Biochemist: Which surface of the target, an ArsR-type helix-turn-helix domain protein, does this minibinder cover?

Structural biologist: One face of a helix and the neighbouring pair of strands, with the loop that joins them. All the structures and binding effects we discuss are computed, not measured.

Biochemist: Here is the target: MPKQTLTVLEPEVCCAPLATAAVPAEAAADLAASFKALGDPVRLQLMSMIASADGGEACVCDLTPAFDLTGPTISHHLKVLREAGLVESDRRGTWVWYRANRPKLAALSALLAIGAPTA

And the starting binder: SNPRISRRRALRILRWLLEYYENFPDDFPDTLEELYEFLLEMGVFEEEDIDLFMDAIAEFAEANPGLIEAKDVVKEMLRVYEQ

Predicted starting complex, target first:
């Protein structure tokens, strides 16, 4: 991994599966916000499109046409995902590009892992 | 003279903003400063067009001091520009 060999600024939030330990109150608030943001069919589809995009990122210009919804409506949904920390974005000229926050998604997946072989 | 946003480009931004407000009124910026940051964050307009639009809407707001919130400025500017 070409990433940093030392990471000291990340919170020590340990999100064990729900069945193994009580979730701390602060972590519960953050995790709940993420699930609330994903609790919409359009936002779940957007999340999936972004996470599965070739190269790991998607332009808002490519996301909007996939829906029978207006540009402002899609932009709102992307804002909700971004504010929940589920996607990151950067502007490149006219368009903003989105990428999945994979560590965040991995934490959500780990939280829900109950009896993984039969789930 | 200074660069100015075309009426056509200003109308495109105004219509986009009004549609956003009509669908998500509780998520719409309150002030012109917040409106600027909002447009940059949304990523659907060129930064140069956003800058020129903000010059135009600020000038419009100054000429219409009874318009308090960004939504009111957008609505009235759109009404005037569509004439």
């Amino acid at each position: 991994m070409p990433k940093q060999t030392l990471t000291v600024l990340e919170p020590e939030v340990c999100c064990a599966p729900l069945a193994t330990a009580a979730v701390p109150a602060e972590a519960a608030a953050d995790l709940a916000a993420s699930f609330k943001a994903l609790g919409d069919p359009v936002r779940l589809q957007l999340m999936s499109m972004i996470a599965s995009a070739d190269g790991g990122e998607a332009c808002v210009c490519d996301l909007t046409p996939a829906f029978d919804l207006t540009g402002p409506t899609i932009s709102h949904h992307l804002k909700v995902l971004r504010e929940a920390g589920l996607v990151e974005s950067d502007r490149r000229g006219t368009w903003v590009w989105y990428r999945a926050n994979r560590p965040k998604l991995a934490a959500l997946s780990a939280l829900l892992a109950i009896g993984a072989p039969t789930a | 003279s200074n660069p100015r946003i075309s009426r056509r480009r200003a109308l495109r931004i105004l219509r986009w903003l009004l549609e956003y407000y009509e669908n998500f009124p509780d998520d719409f910026p309150d002030t012109l400063e917040e409106l600027y940051e909002f447009l940059l964050e949304m990523g659907v307009f060129e930064e140069e067009d956003i800058d020129l639009f903000m010059d135009a809407i600020a000038e419009f707001a100054e000429a219409n001091p009874g318009l308090i919130e960004a939504k009111d400025v957008v609505k009235e500017m759109l009404r005037v520009y569509e004439q």

Is the binder change pair N2→H/E46→S predicted to make it a weaker binder?

Structural biologist: No, a stronger one. Binder loop residue E46 hydrogen-bonds to the target's T94 and rests against it, whereas serine only grazes target R91 and T94. Position 2 makes no lasting contact either way. Losing a bond doesn't explain a gain, and neither change is tested alone. Both enter the parent sequence, our best design so far.

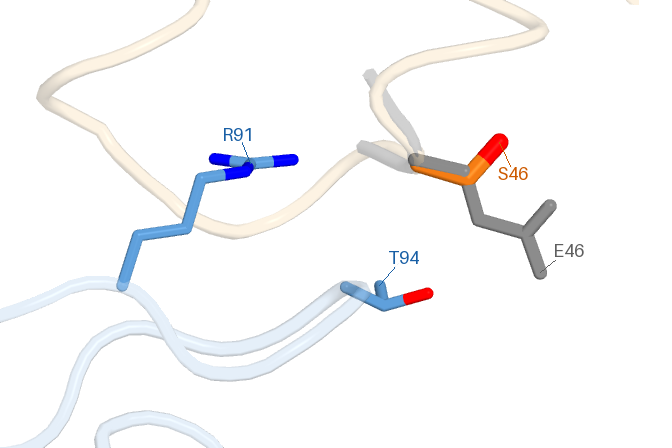
Binder change E46→S beside target R91 and T94, with the old side chain gray, the new one orange and target residues blue. Here and below, any dashes link polar atoms that lie close in one sampled model; the description keeps to bonds found in a majority of the models.

Biochemist: Does F24→T/S46→Y improve predicted binding?

Structural biologist: No, it is far worse, and the mutant has no reliable docked position. In the parent, the ring of binder loop residue F24 lies against target T73 and H76. Threonine is probably too small to cover them, though putting a bulky tyrosine at 46 could also matter.

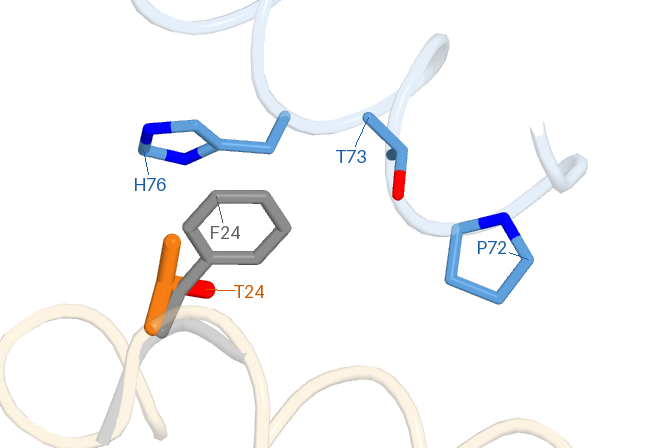
Binder change F24→T with target P72, T73 and H76.

Biochemist: Is the S46→T/E47→K mutant predicted to bind more strongly?

Structural biologist: No, it appears to bind much more weakly, with no trustworthy placement. E47, in the binder's third helix, lies against target R91, so lysine would bring one positive charge toward another. That is a plausible cause, but I can't separate it from the added methyl group at 46.

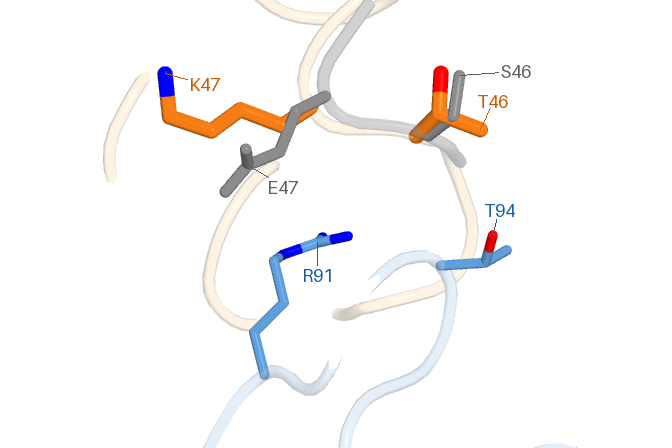
Binder changes S46→T/E47→K with target R91 and T94.

Biochemist: Would D30→N/I57→L be a step backward?

Structural biologist: No, a predicted step forward, and both changes are carried on. One removes a charge from a binder loop, and the other reshapes a hydrophobic side chain in the third helix. Neither position touches the target steadily, before or after, so contacts don't account for the gain.

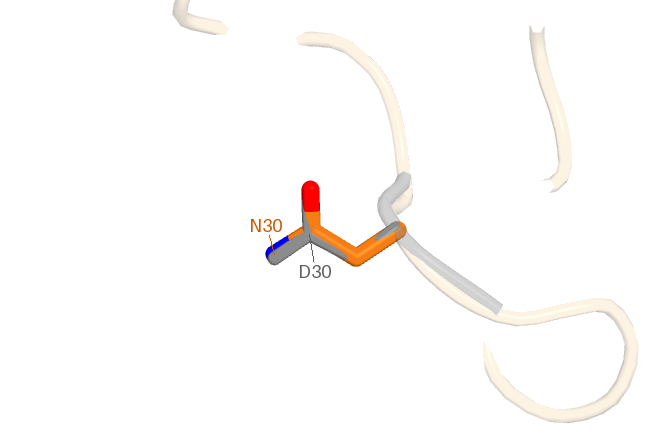
Binder change D30→N, with no target residue near enough to draw.

Biochemist: Would D27→Q/E41→D be likely to compromise the binder's hold?

Structural biologist: Yes, the predicted hold is far weaker. Binder loop residue D27 hydrogen-bonds to target H76 and forms a salt bridge with K79, packing against both. Neutral glutamine keeps only the packing on H76. In the binder's second helix, E41 forms a salt bridge with target R82, but the shorter aspartate merely brushes R82, V96 and Y98. Two salt bridges go together, which suggests that both charge and reach matter.

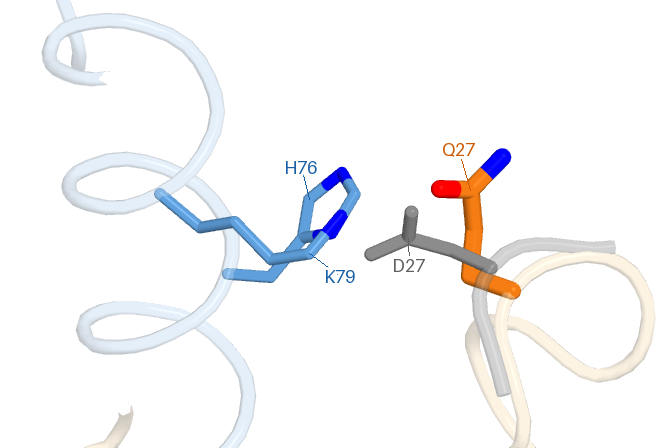
Binder change D27→Q with target H76 and K79.

Biochemist: Does L40→F/M42→I weaken predicted binding?

Structural biologist: No, it is essentially unchanged, and the parent sequence stays. Both sit in the binder's second helix. Position 40 hydrogen-bonds to target R91 through its backbone, which phenylalanine preserves while adding side-chain packing on R91. M42 lies against target S75 and K79, while isoleucine reaches only S75. The gain and loss may cancel, or both may be minor.

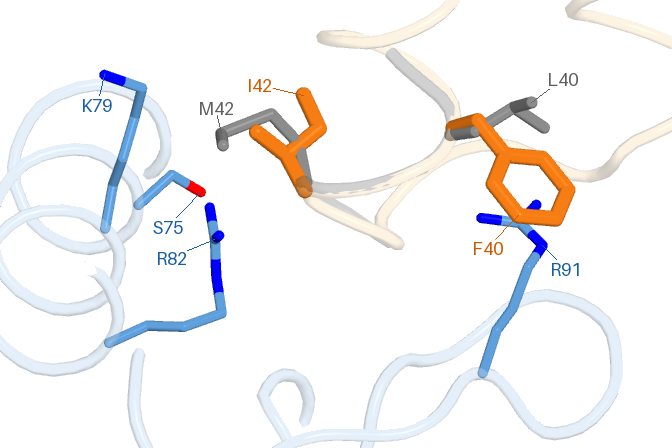
Binder changes L40→F/M42→I with target S75, K79, R82 and R91.

Biochemist: Does H2→N/R9→K/N30→D/S46→D help binding in the predictions?

Structural biologist: No, the mutant is predicted to bind worse. Binder D46 gains a hydrogen bond to target T94, where serine barely made contact, so an extra bond is no guarantee. The other three positions have no steady target contact in either form. Two of them revert to their starting residues, so the loss can't be assigned to D46 alone.

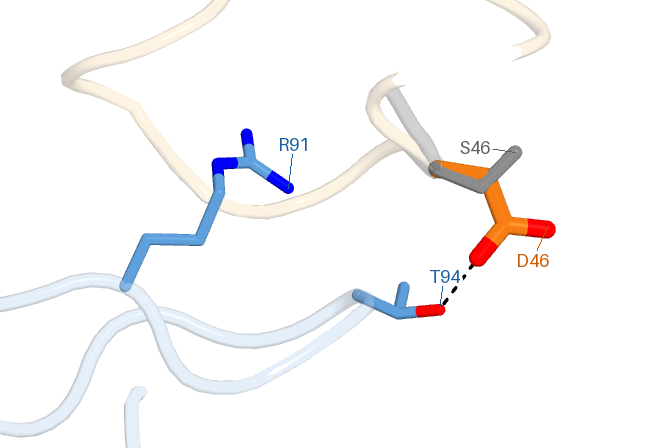
Binder change S46→D with target R91 and T94.

Biochemist: Is P3→E/L39→I/E62→A/V73→A predicted to bind more strongly?

Structural biologist: Yes, it appears to, and all four changes join the parent sequence. Binder position 39, in the second helix, skims target R91 as either leucine or isoleucine. Position 3 in the opening loop, 62 in the third helix and 73 in the fourth make no steady contact before or after. An effect on the binder's own fold is possible, but the contacts offer no explanation.

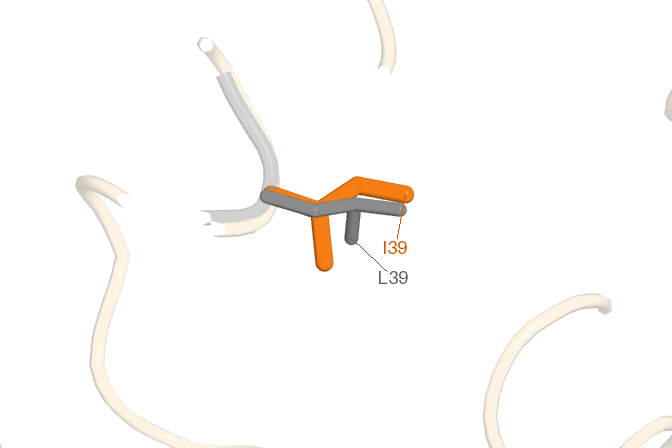
Binder change L39→I, with no target residue close enough to show.

Biochemist: Would F24→Y/D27→E set the binder back?

Structural biologist: Yes, predicted binding worsens, conservative as both changes look. Tyrosine still lies on target H76 but loses T73. Glutamate keeps the hydrogen bond to H76 but loses the packing and the K79 salt bridge. Binder Y20 also gives up its hydrogen bond to H76 while gaining contact with target S75. I infer that the fit around this histidine leaves little room for longer side chains.

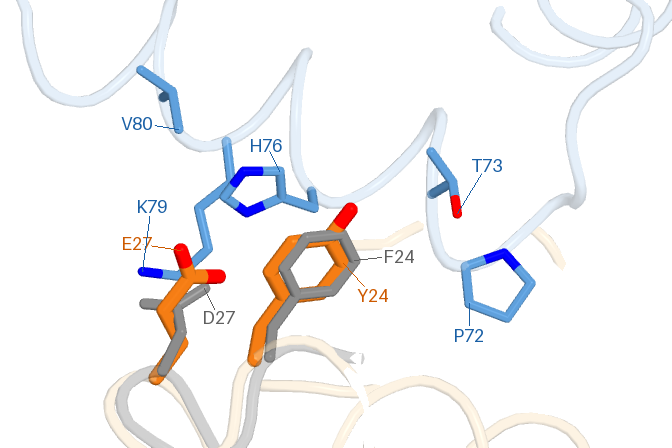
Binder changes F24→Y/D27→E with target P72, T73, H76, K79 and V80.

Biochemist: Would Y20→R/F24→K be expected to loosen the hold?

Structural biologist: Yes, severely in the prediction, with no dependable binding arrangement left. Y20, in the binder's first helix, packs against target P72 and H76 and hydrogen-bonds to H76, which F24 also covers. Flexible, positive side chains probably replace those flat rings poorly, especially on a helix that already carries K79 and R82.

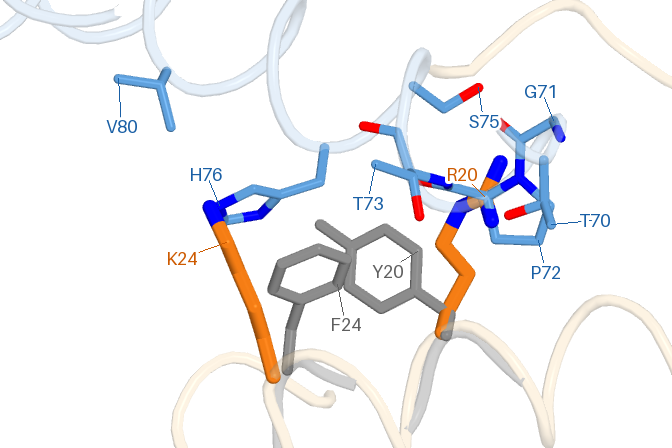
Binder changes Y20→R/F24→K laid onto the parent's pose, with target residues including P72, T73 and H76.

Biochemist: Does W16→M/L40→E make it a weaker binder?

Structural biologist: Yes, much weaker by prediction. W16, in the binder's first helix, spreads across target G71, P72 and S75, while methionine touches only P72. Glutamate at 40 loses the backbone hydrogen bond to target R91 and only grazes R91 and V96, despite its complementary charge. Binder Y20 picks up contact with S75, evidently too little to compensate. Either change could be responsible.

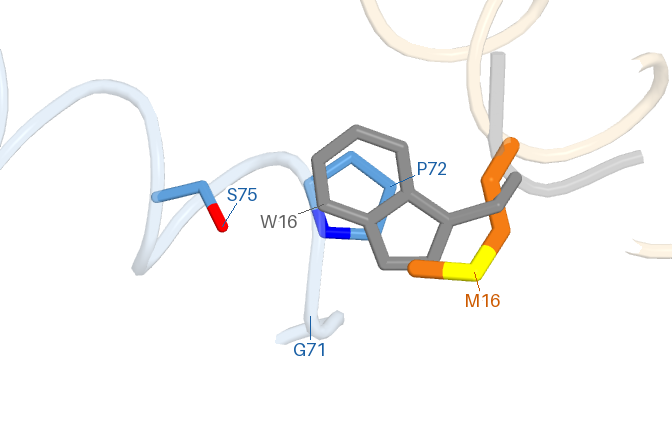
Binder change W16→M with target G71, P72 and S75.

Biochemist: Does E19→I/F24→E give better computed binding?

Structural biologist: No, far worse. E19, in the binder's first helix, hydrogen-bonds to target T70 and packs against T70 and P72. Isoleucine has no side-chain group for that bond and keeps only P72. Glutamate at 24 retains H76 but loses T73. Binder N23 gains a hydrogen bond to T73, and E41 gains packing on R82, yet these don't rescue the mutant.

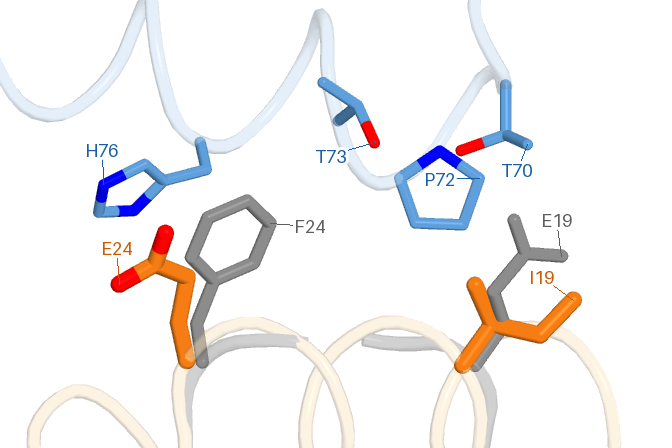
Binder changes E19→I/F24→E with target T70, P72, T73 and H76.

Biochemist: Is F24→W/D27→W predicted to bind more tightly?

Structural biologist: No, it appears far weaker and can't be placed with confidence. Tryptophan at 27 cannot reproduce aspartate's salt bridge with target K79, and two large rings may crowd target H76. More aromatic surface is apparently not enough here.

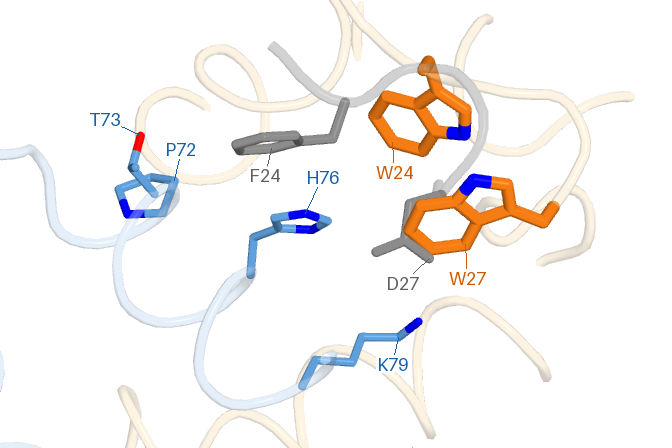
Binder changes F24→W/D27→W laid onto the parent's pose, with target P72, T73, H76 and K79.

Biochemist: Would E19→K/F38→L/I39→L/E47→S be a step backward?

Structural biologist: Yes, a large one in the prediction, and the docking becomes uncertain. Lysine reverses the charge of the binder residue that bonds to target T70, and leucine removes the second-helix ring, F38, that lies against target K79. Positions 39 and 47 only skim target R91 in this parent. I suspect the first two changes, but none is isolated.

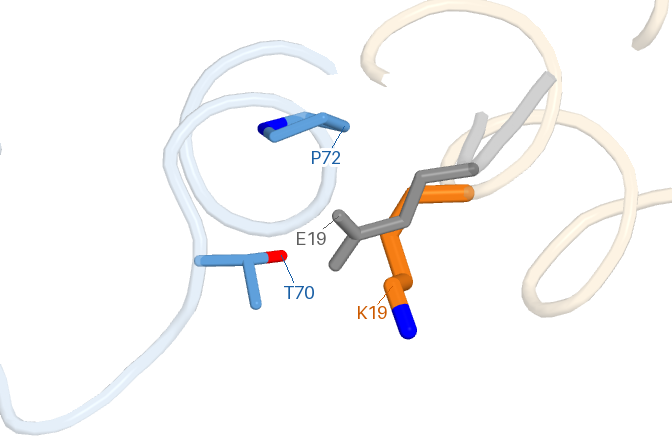
Binder change E19→K with target T70 and P72.

Biochemist: Would L17→A/S46→D be likely to compromise the hold?

Structural biologist: Yes, the modelled hold weakens. Binder D46 again hydrogen-bonds to target T94 without a net benefit. L17, in the first helix, has no steady target contact, nor does alanine, but its neighbour W16 loses target G71 and S75. The leucine may help support that tryptophan from within the binder.

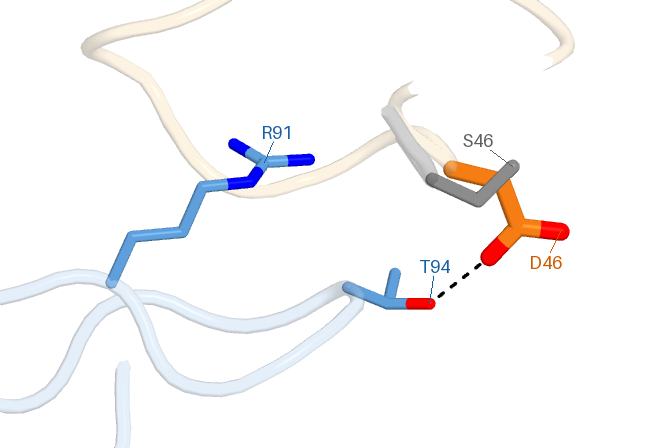
Binder change S46→D with target R91 and T94.

Biochemist: Does E47→A/D51→E weaken predicted binding?

Structural biologist: No, it stays about the same, so the parent is kept. Both are in the binder's third helix. Position 47 grazes target R91 as glutamate or alanine, and 51 makes no steady contact. An acid at 47 therefore seems dispensable in this parent.

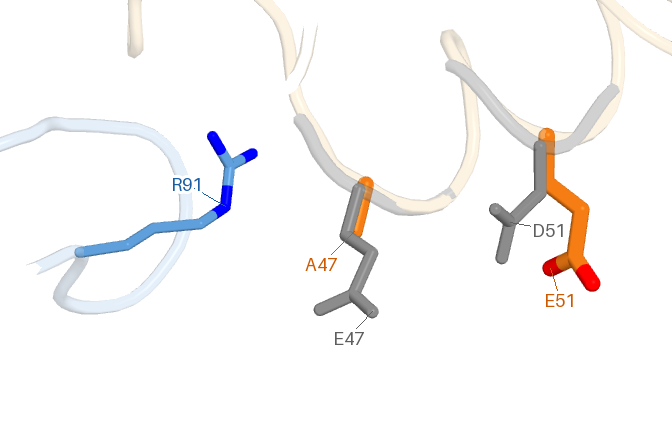
Binder changes E47→A/D51→E with target R91.

Biochemist: Which design comes out best overall?

Structural biologist: The one carrying N2→H/P3→E/D30→N/L39→I/E46→S/I57→L/E62→A/V73→A. It is predicted to bind far better than the start, with a confidently modelled interface.

Its sequence is: SHERISRRRALRILRWLLEYYENFPDDFPNTLEELYEFILEMGVFSEEDIDLFMDALAEFAAANPGLIEAKDAVKEMLRVYEQ

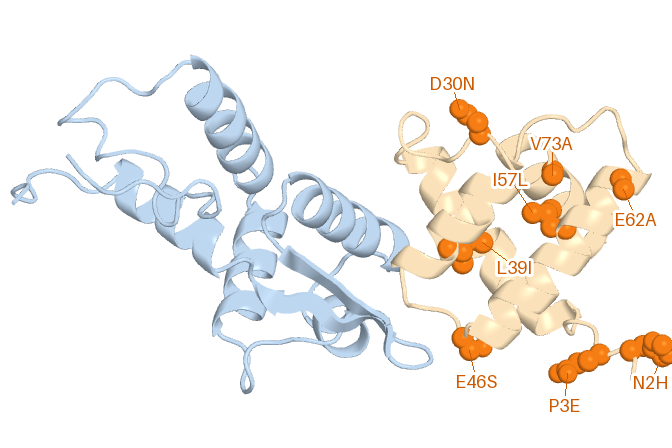
The final complex, with the target pale blue, the binder pale orange and side chains that differ from the start as orange spheres.

Biochemist: So what does this target want from a binder?

Structural biologist: The predictions favor aromatic cover on the target helix: binder W16 over G71, P72 and S75, Y20 over P72 and H76, and F24 over T73 and H76. Binder F38 and M42 add hydrophobic packing on target K79. Around these they favor acids of the right length, with binder E19 bonding to target T70, D27 to H76 and K79, and E41 to R82.

Toward the strands, the backbone at binder 40 and 45 hydrogen-bonds to target R91, and binder V44 packs against target V60 and W95. Leucine or phenylalanine appears acceptable at 40, and the best design has a small serine at 46.

The predictions argue against replacing the three rings at 16, 20 and 24, altering those three acids, trimming L17 or adding positive charge near the target's basic residues. Aspartate at 46 appears only in weaker mutants, despite its hydrogen bond. Because changes always come in groups, each single preference is an inference. The predicted gains all come from changes at the edge of the interface or away from it, with the central side chains kept.